# A nanobody against a Streptosporangiaceae acyl carrier protein

The target is an acyl carrier protein from Streptosporangiaceae, possibly one domain of a larger chain. The site is a mostly helical surface near its N terminus, where acidic and hydrophobic side chains lie beside arginines from another helix.

Target sequence: MTELEELIGDVISAVGGLSPPVDAVFFESGVTSVMLPALHEKIRRRTGRDFPLTAFFAHPTIRSLAAYLDGPLAAPEPLNDRPQGLAAARRNLRAQLMQRKG

Starting nanobody: QVQLQESGGGLVQAGGSLRLSCAASGRTSDIYAMGWFRQAPGKEREFVAAIRWYTGSTKYVDSVKGRFTISRDNSKNTVYLEMNSLKPEDTAVYYCGASDDIPLSISLIDEYDYWGQGTQVTVSS

Predicted starting complex, target first:
Amino acid sequence: MTELEELIGDVISAVGGLSPPVDAVFFESGVTSVMLPALHEKIRRRTGRDFPLTAFFAHPTIRSLAAYLDGPLAAPEPLNDRPQGLAAARRNLRAQLMQRKG
Amino acid sequence: QVQLQESGGGLVQAGGSLRLSCAASGRTSDIYAMGWFRQAPGKEREFVAAIRWYTGSTKYVDSVKGRFTISRDNSKNTVYLEMNSLKPEDTAVYYCGASDDIPLSISLIDEYDYWGQGTQVTVSS
Repeated sequence: MTELEELIGDVISAVGGLSPPVDAVFFESGVTSVMLPALHEKIRRRTGRDFPLTAFFAHPTIRSLAAYLDGPLAAPEPLNDRPQGLAAARRNLRAQLMQRKG
Repeated sequence: QVQLQESGGGLVQAGGSLRLSCAASGRTSDIYAMGWFRQAPGKEREFVAAIRWYTGSTKYVDSVKGRFTISRDNSKNTVYLEMNSLKPEDTAVYYCGASDDIPLSISLIDEYDYWGQGTQVTVSS
């Protein structure tokens, strides 16, 4: 699993107590449409990657959503909504540097 | 706040084994990852191994793959580092770290917000 796949899995576990396999369809694994705004907010804020809510339907697995977010269509946002705390801000910067070296 | 206490360090011969423990206390519900870093004299602290709290996924630095195993005890808020086939270059102070937010990368030192005092591991030839 990539680190982005692992982050998405952690978010799903934190919001809903679920542990879907990376290739399992979200909505067949207990993820509901009511959960999607919270998942969207947490993934967007913690990765700095903008994406539409419809991405959960177009890329309905951890693996496919991570691949979509890692591609050129999901560019990192400017940090207007920075994660709370100094450690989170440093993680954001390091994540960008890791992508450049990767 | 989270407090971390390492134990299990010591002196061993090359080829030997040690098991390190790191017990977390305090607001442990805020922990999303725990990891081991090490610092040899005159060097910077480097990543060794880490585990994501919710998924249980692990990562290792290449130089320890196949020799070291990180694990956790869910009931005790404790992580372990089993170190086998130890080499003199593994000699270092080993630090346990914990992240209080979901990390993008568990191998990066700046993702870790809490640290233990460290435990010395010395591997003689």

All structures and outcomes here come from computation, and no affinity has been measured. Nanobody residues are numbered sequentially along the chain. Each candidate makes a replacement in the incumbent, the best nanobody so far, and is compared with it.

## CDR2 and CDR3 along the N-terminal helix

R52K changes a CDR2 arginine that lies against target E6 and D10 and forms salt bridges with them. Predicted affinity is lower, and the complex cannot be modelled with confidence. Lysine keeps the charge, so the site probably also needs arginine's reach and its broad guanidinium group, which can span neighboring carboxylates.

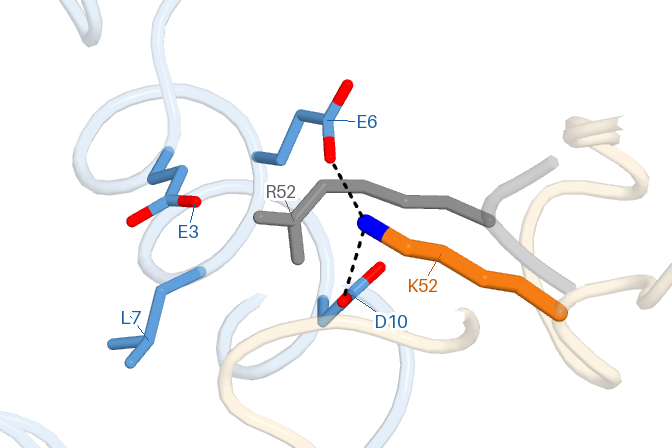
R52K beside target E3, E6, L7 and D10, with the old side chain gray, the new one orange and the target's residues blue. The close-ups each come from a single predicted structure, whose polar contacts are dashed; the text goes by what most predictions agree on, which may be fewer bonds.

Nearby in CDR2, S57 hydrogen-bonds to target E6. The S57G candidate scores about level with the incumbent, which stays. Its pose is too uncertain to interpret, but the tie suggests that the serine hydroxyl contributes little.

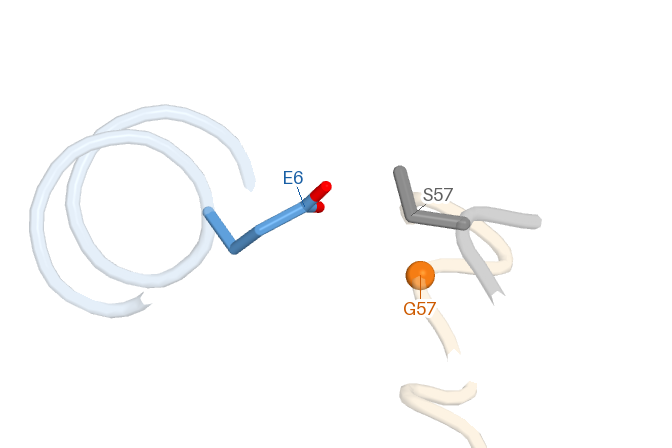
S57G beside target E6.

In CDR3, L104S replaces a leucine resting against target L4 and L7. This is predicted to weaken binding. No reliable pose emerges, though a small polar serine would plausibly leave that hydrophobic patch uncovered.

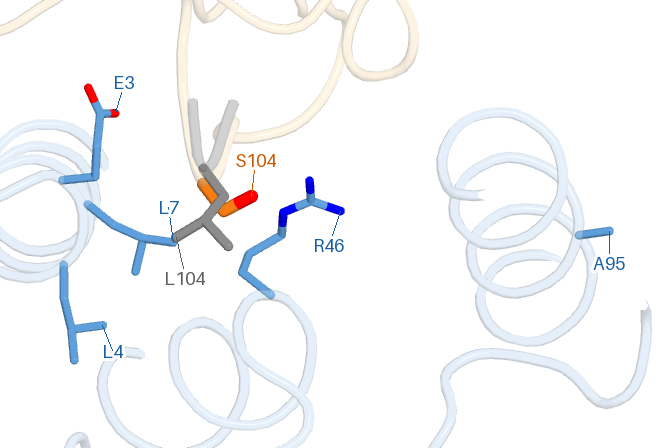
L104S with target E3, L4, L7, R46 and A95.

## The CDR3 flank and CDR1

D110Y alters a CDR3 aspartate that has no lasting contact with the target. Predicted affinity is essentially unchanged. The nanobody repositions and the tyrosine leans on target R91, but this contact outside the main site seems to bring no net benefit, and it is not kept.

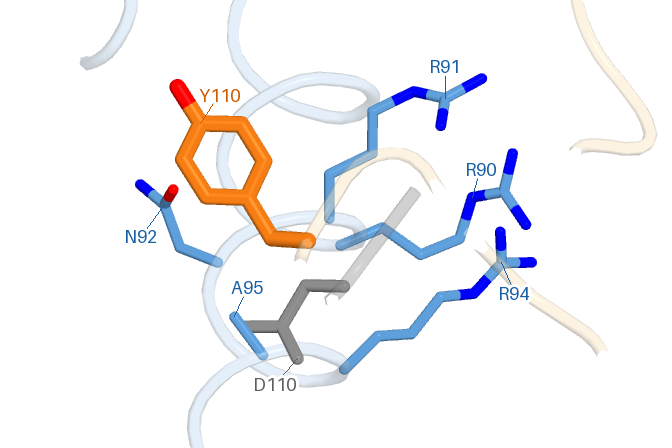
D110Y near target R90, R91, N92, R94 and A95.

Y32, in CDR1, also makes no consistent contact. Y32K is expected to enhance affinity and becomes the incumbent. The lysine only grazes target D10, but the pose adjusts so that nanobody Y54 meets D10 and nanobody I102 meets target L7. A positive charge near the acidic helix may favor this seating, which would make the benefit largely indirect.

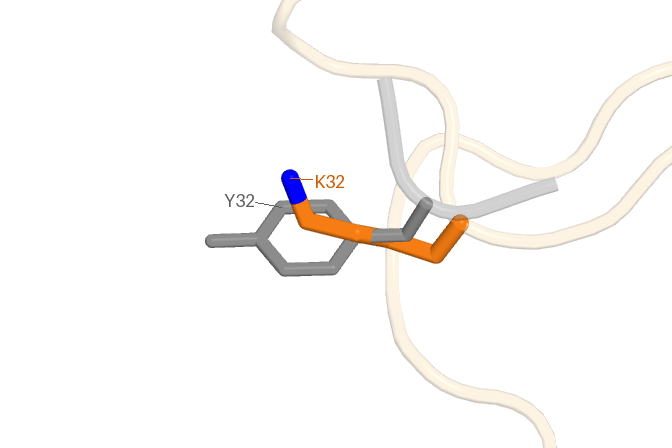
Y32K, with no target residue close enough to draw.

K32L then exchanges that lysine, with its glancing approach to target D10, for leucine. The candidate scores far below the incumbent and has no dependable pose. Since lysine outperforms both tyrosine and leucine, charge is a reasonable explanation, although so faint a contact does not account for the size of the drop.

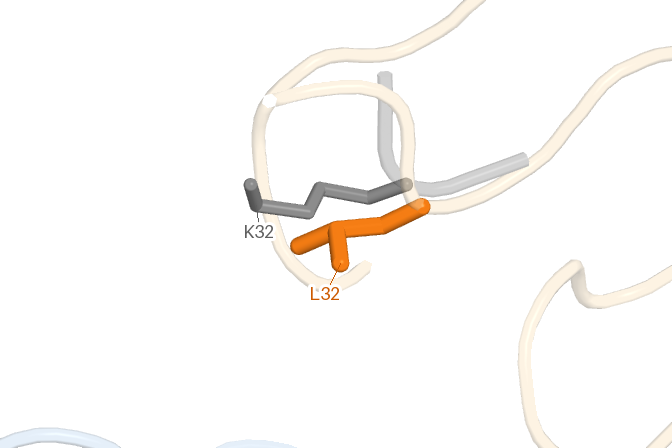
K32L, with no target residue within drawing range.

## CDR2 and CDR3 around target E3 and E6

S57I puts a branched hydrocarbon in place of the serine that hydrogen-bonds to target E6. Predicted binding is stronger, and I57 joins K32 in the incumbent. In a shifted pose, the isoleucine lies against target M1 and E6, while nanobody Y54 loses its contact with D10. Together with the neutral glycine result, this suggests that covering nonpolar surface is worth more here than the hydrogen bond.

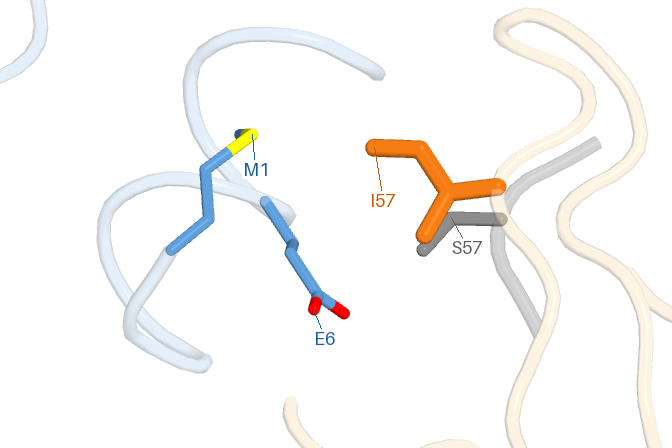
S57I against target M1 and E6.

D110E lengthens the CDR3 aspartate, which still has no regular partner on the target. The candidate scores much the same as the incumbent and is set aside. Glutamate finds no partner either, consistent with a position outside the working interface.

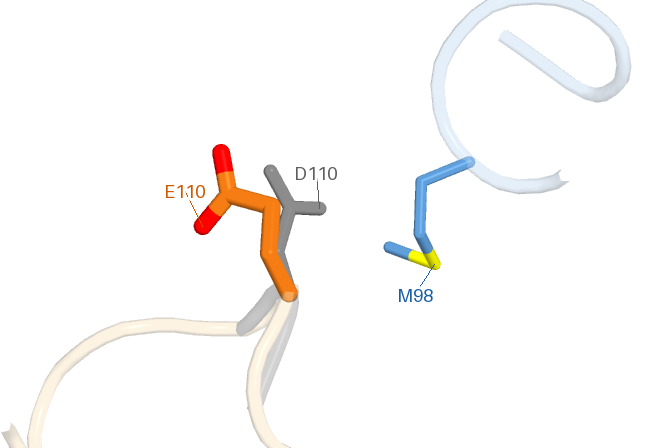
D110E near target M98, with the old binder laid onto the new pose.

R52Y substitutes an aromatic ring for the arginine paired with target E6 and D10. Predicted affinity is much lower, and the model settles on no trustworthy arrangement. Tyrosine offers bulk and a hydroxyl, but presumably cannot compensate the carboxylates as arginine does.

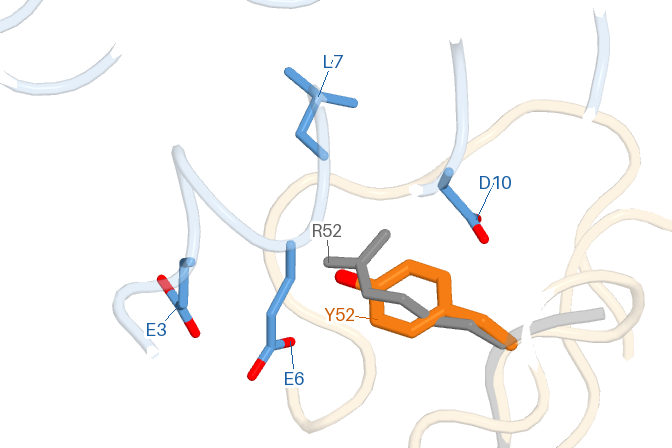
R52Y laid onto the earlier design's pose, with target E3, E6, L7 and D10.

S107 in CDR3 just brushes target E3. With S107R, predicted binding is about as strong as before, so serine stays. The arginine also only skims E3, and as the nanobody moves, its K59 trades a salt bridge with target E3 for one with E6. The added charge apparently rearranges the pairing without improving it.

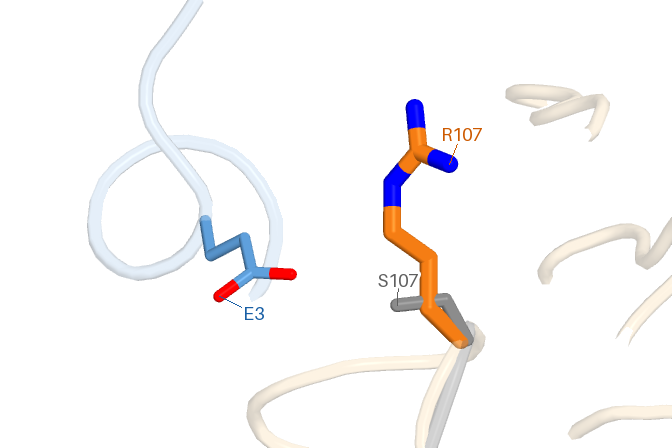
S107R near target E3, with the old binder laid onto the new pose.

R52L offers a purely hydrophobic side chain in place of the arginine bridging target E6 and D10. It is expected to reduce affinity sharply, and its placement is uncertain. Lysine, tyrosine and leucine all fall short, the uncharged ones by most, so both the charge and the shape of arginine appear to matter.

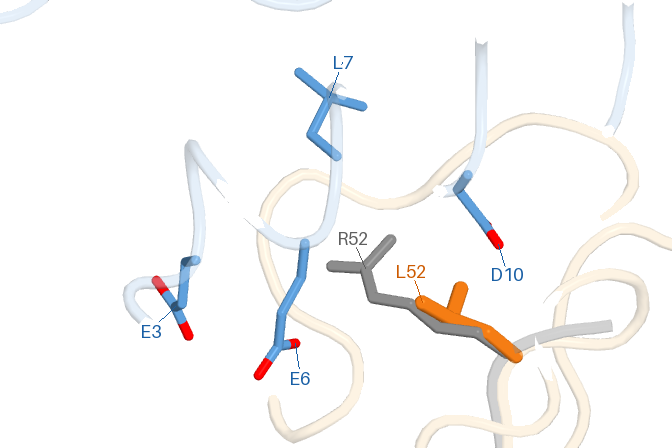
R52L laid onto the earlier design's pose, with target E3, E6, L7 and D10.

## CDR3 at target R46

D101 of the nanobody forms salt bridges with target R45 and R46 and lies against the latter. D101W scores below the incumbent. The tryptophan contacts target R46, L86 and R90 in an altered pose, and nanobody E111 loses its own salt bridge to R46. The new packing probably fails to repay the lost charge pairing.

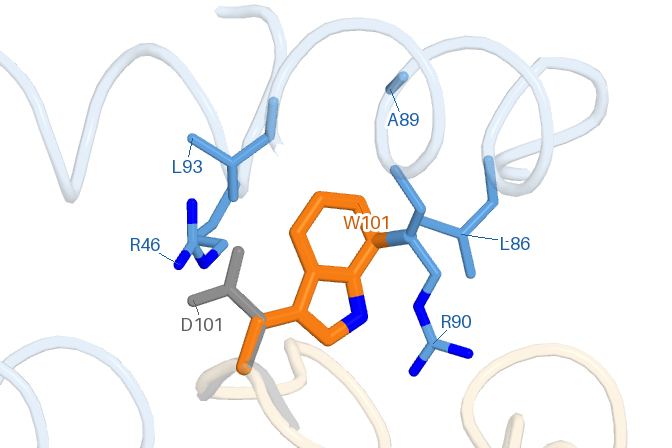
D101W among target R46, L86, A89, R90 and L93, with the old binder laid onto the new pose.

Next door, I102V trims an isoleucine that nestles against target L7, D10 and V11 while its backbone hydrogen-bonds to R46. Predicted binding is far weaker, with no credible pose to inspect. Valine is only one carbon smaller, which suggests a close fit that depends on the full isoleucine side chain.

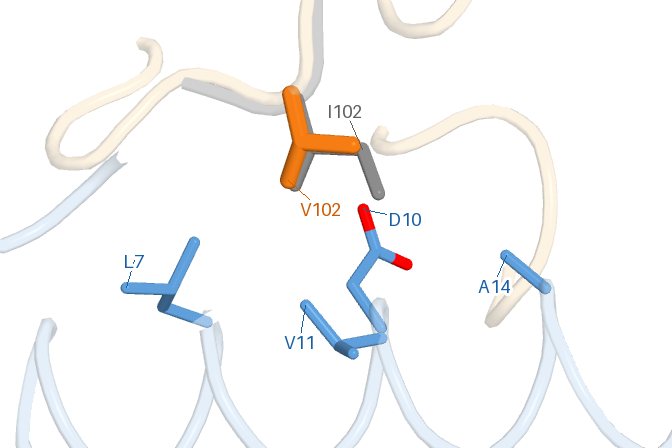
I102V laid onto the earlier design's pose, with target L7, D10, V11 and A14.

## The CDR2 tip and the span of CDR3

Y54L changes the CDR2 tyrosine that sits over target S13 and A14. Predicted affinity is much higher, and L54 is carried forward with K32 and I57. Leucine touches the same residues, and a backbone hydrogen bond from nanobody T55 to target D10 is lost, so the contacts do not explain the gain. A compact aliphatic group may simply fit these small residues better than a phenol ring.

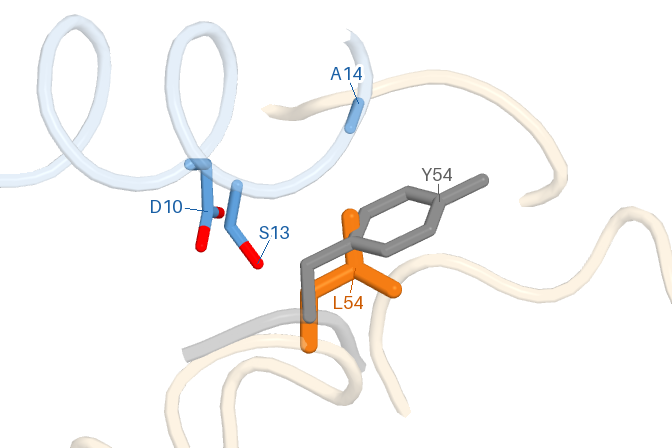
Y54L beside target D10, S13 and A14.

I109E introduces a charge at a CDR3 position that does not consistently reach the target. The candidate scores on a par with the incumbent and is not retained. Although the pose moves, the glutamate remains unengaged, which probably explains why such different chemistry is tolerated.

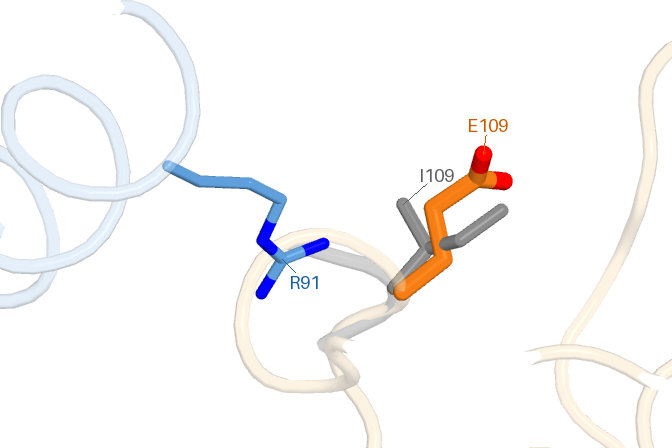
I109E near target R91, with the old binder laid onto the new pose.

S105G removes the CDR3 serine side chain at a position that hydrogen-bonds to target E3. The replacement is predicted to weaken binding. Glycine makes only marginal contact with E3, and nanobody L104 loses its hold on that residue too. Unlike the serine once at position 57, this one seems to matter, perhaps by steadying the loop as well as supplying a bond.

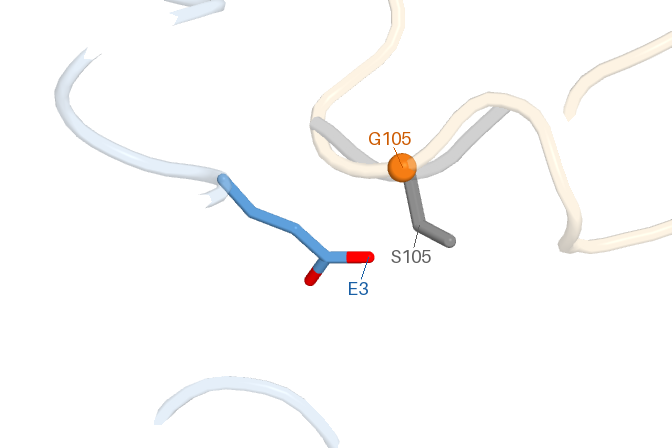
S105G beside target E3, with the old binder laid onto the new pose.

E111 in CDR3, paired with target R91 in the starting model, now forms a salt bridge with R46. For E111Y, predicted affinity is far lower. The nanobody shifts, the tyrosine scarcely reaches target A87, and the backbone hydrogen bond from nanobody I102 to R46 disappears. The glutamate likely helps hold R46 where the rest of the loop can engage it.

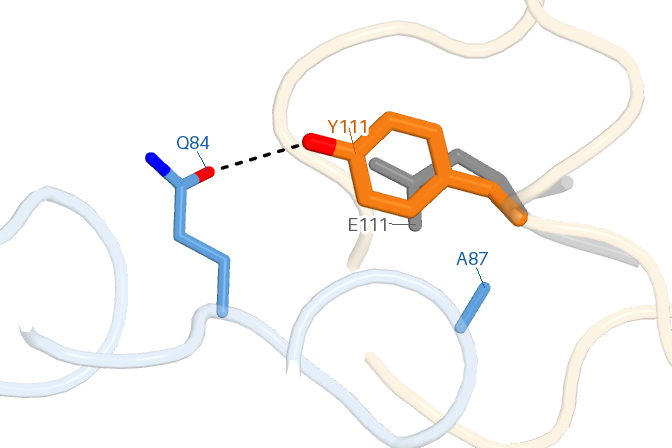
E111Y near target Q84 and A87, with the old binder laid onto the new pose.

L108T makes a CDR3 leucine with no persistent target contact smaller and more polar. Predicted binding hardly changes, and the incumbent stands. Threonine also stays clear of the target, so there is probably little at stake on this side of the loop.

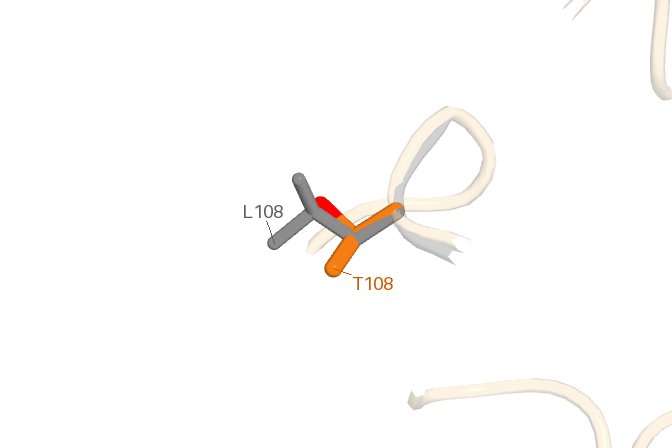
L108T, with no target residue near enough to show.

L104E places a carboxylate where the CDR3 leucine covers target E3, L4 and L7. It scores far below the incumbent and cannot be positioned reliably. Serine presumably just gave up the hydrophobic contact, whereas glutamate would also bring a negative charge against the leucines and close to E3.

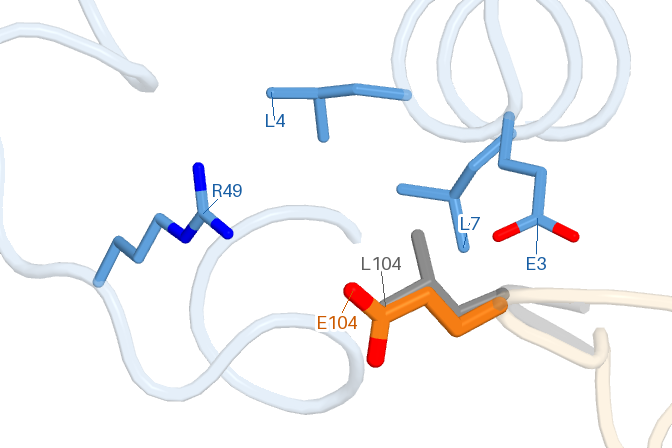
L104E laid onto the earlier design's pose, with target E3, L4, L7 and R49.

## The interface as a whole

The best design is Y32K+S57I+Y54L. Its predicted binding is much stronger than that of the starting nanobody, and its interface is modelled with moderate confidence.

Final nanobody: QVQLQESGGGLVQAGGSLRLSCAASGRTSDIKAMGWFRQAPGKEREFVAAIRWLTGITKYVDSVKGRFTISRDNSKNTVYLEMNSLKPEDTAVYYCGASDDIPLSISLIDEYDYWGQGTQVTVSS

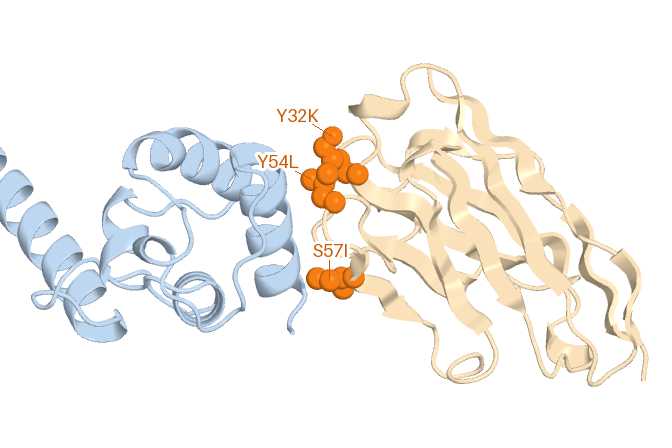
The whole final complex, with the target pale blue, the binder pale orange and the side chains that differ from the start as orange spheres.

The predictions favor a binder that matches the target's charges and fits closely over the nonpolar surface between them. On the acidic helix, they favor arginine at nanobody position 52 for target E6 and D10, serine at 105 for E3, and lysine at 32 nearby. Nanobody T55 and K59 also engage D10 and E3 respectively, though neither was varied. At the basic patch, acidic side chains are preferred: nanobody D101 for target R45 and R46, and E111 for R46.

The favored hydrophobic contacts are aliphatic. Nanobody I102 covers target L7 and V11, L104 covers L4 and L7, I57 reaches M1, and L54 lies over S13 and A14. Nanobody positions 107 to 110 are indifferent to the replacements tried.

The predictions argue against replacing R52, even with lysine, against shortening I102 or S105, and against leucine at 32. They also disfavor polar or acidic side chains at 104, and aromatic rings in place of the carboxylates that face target R46.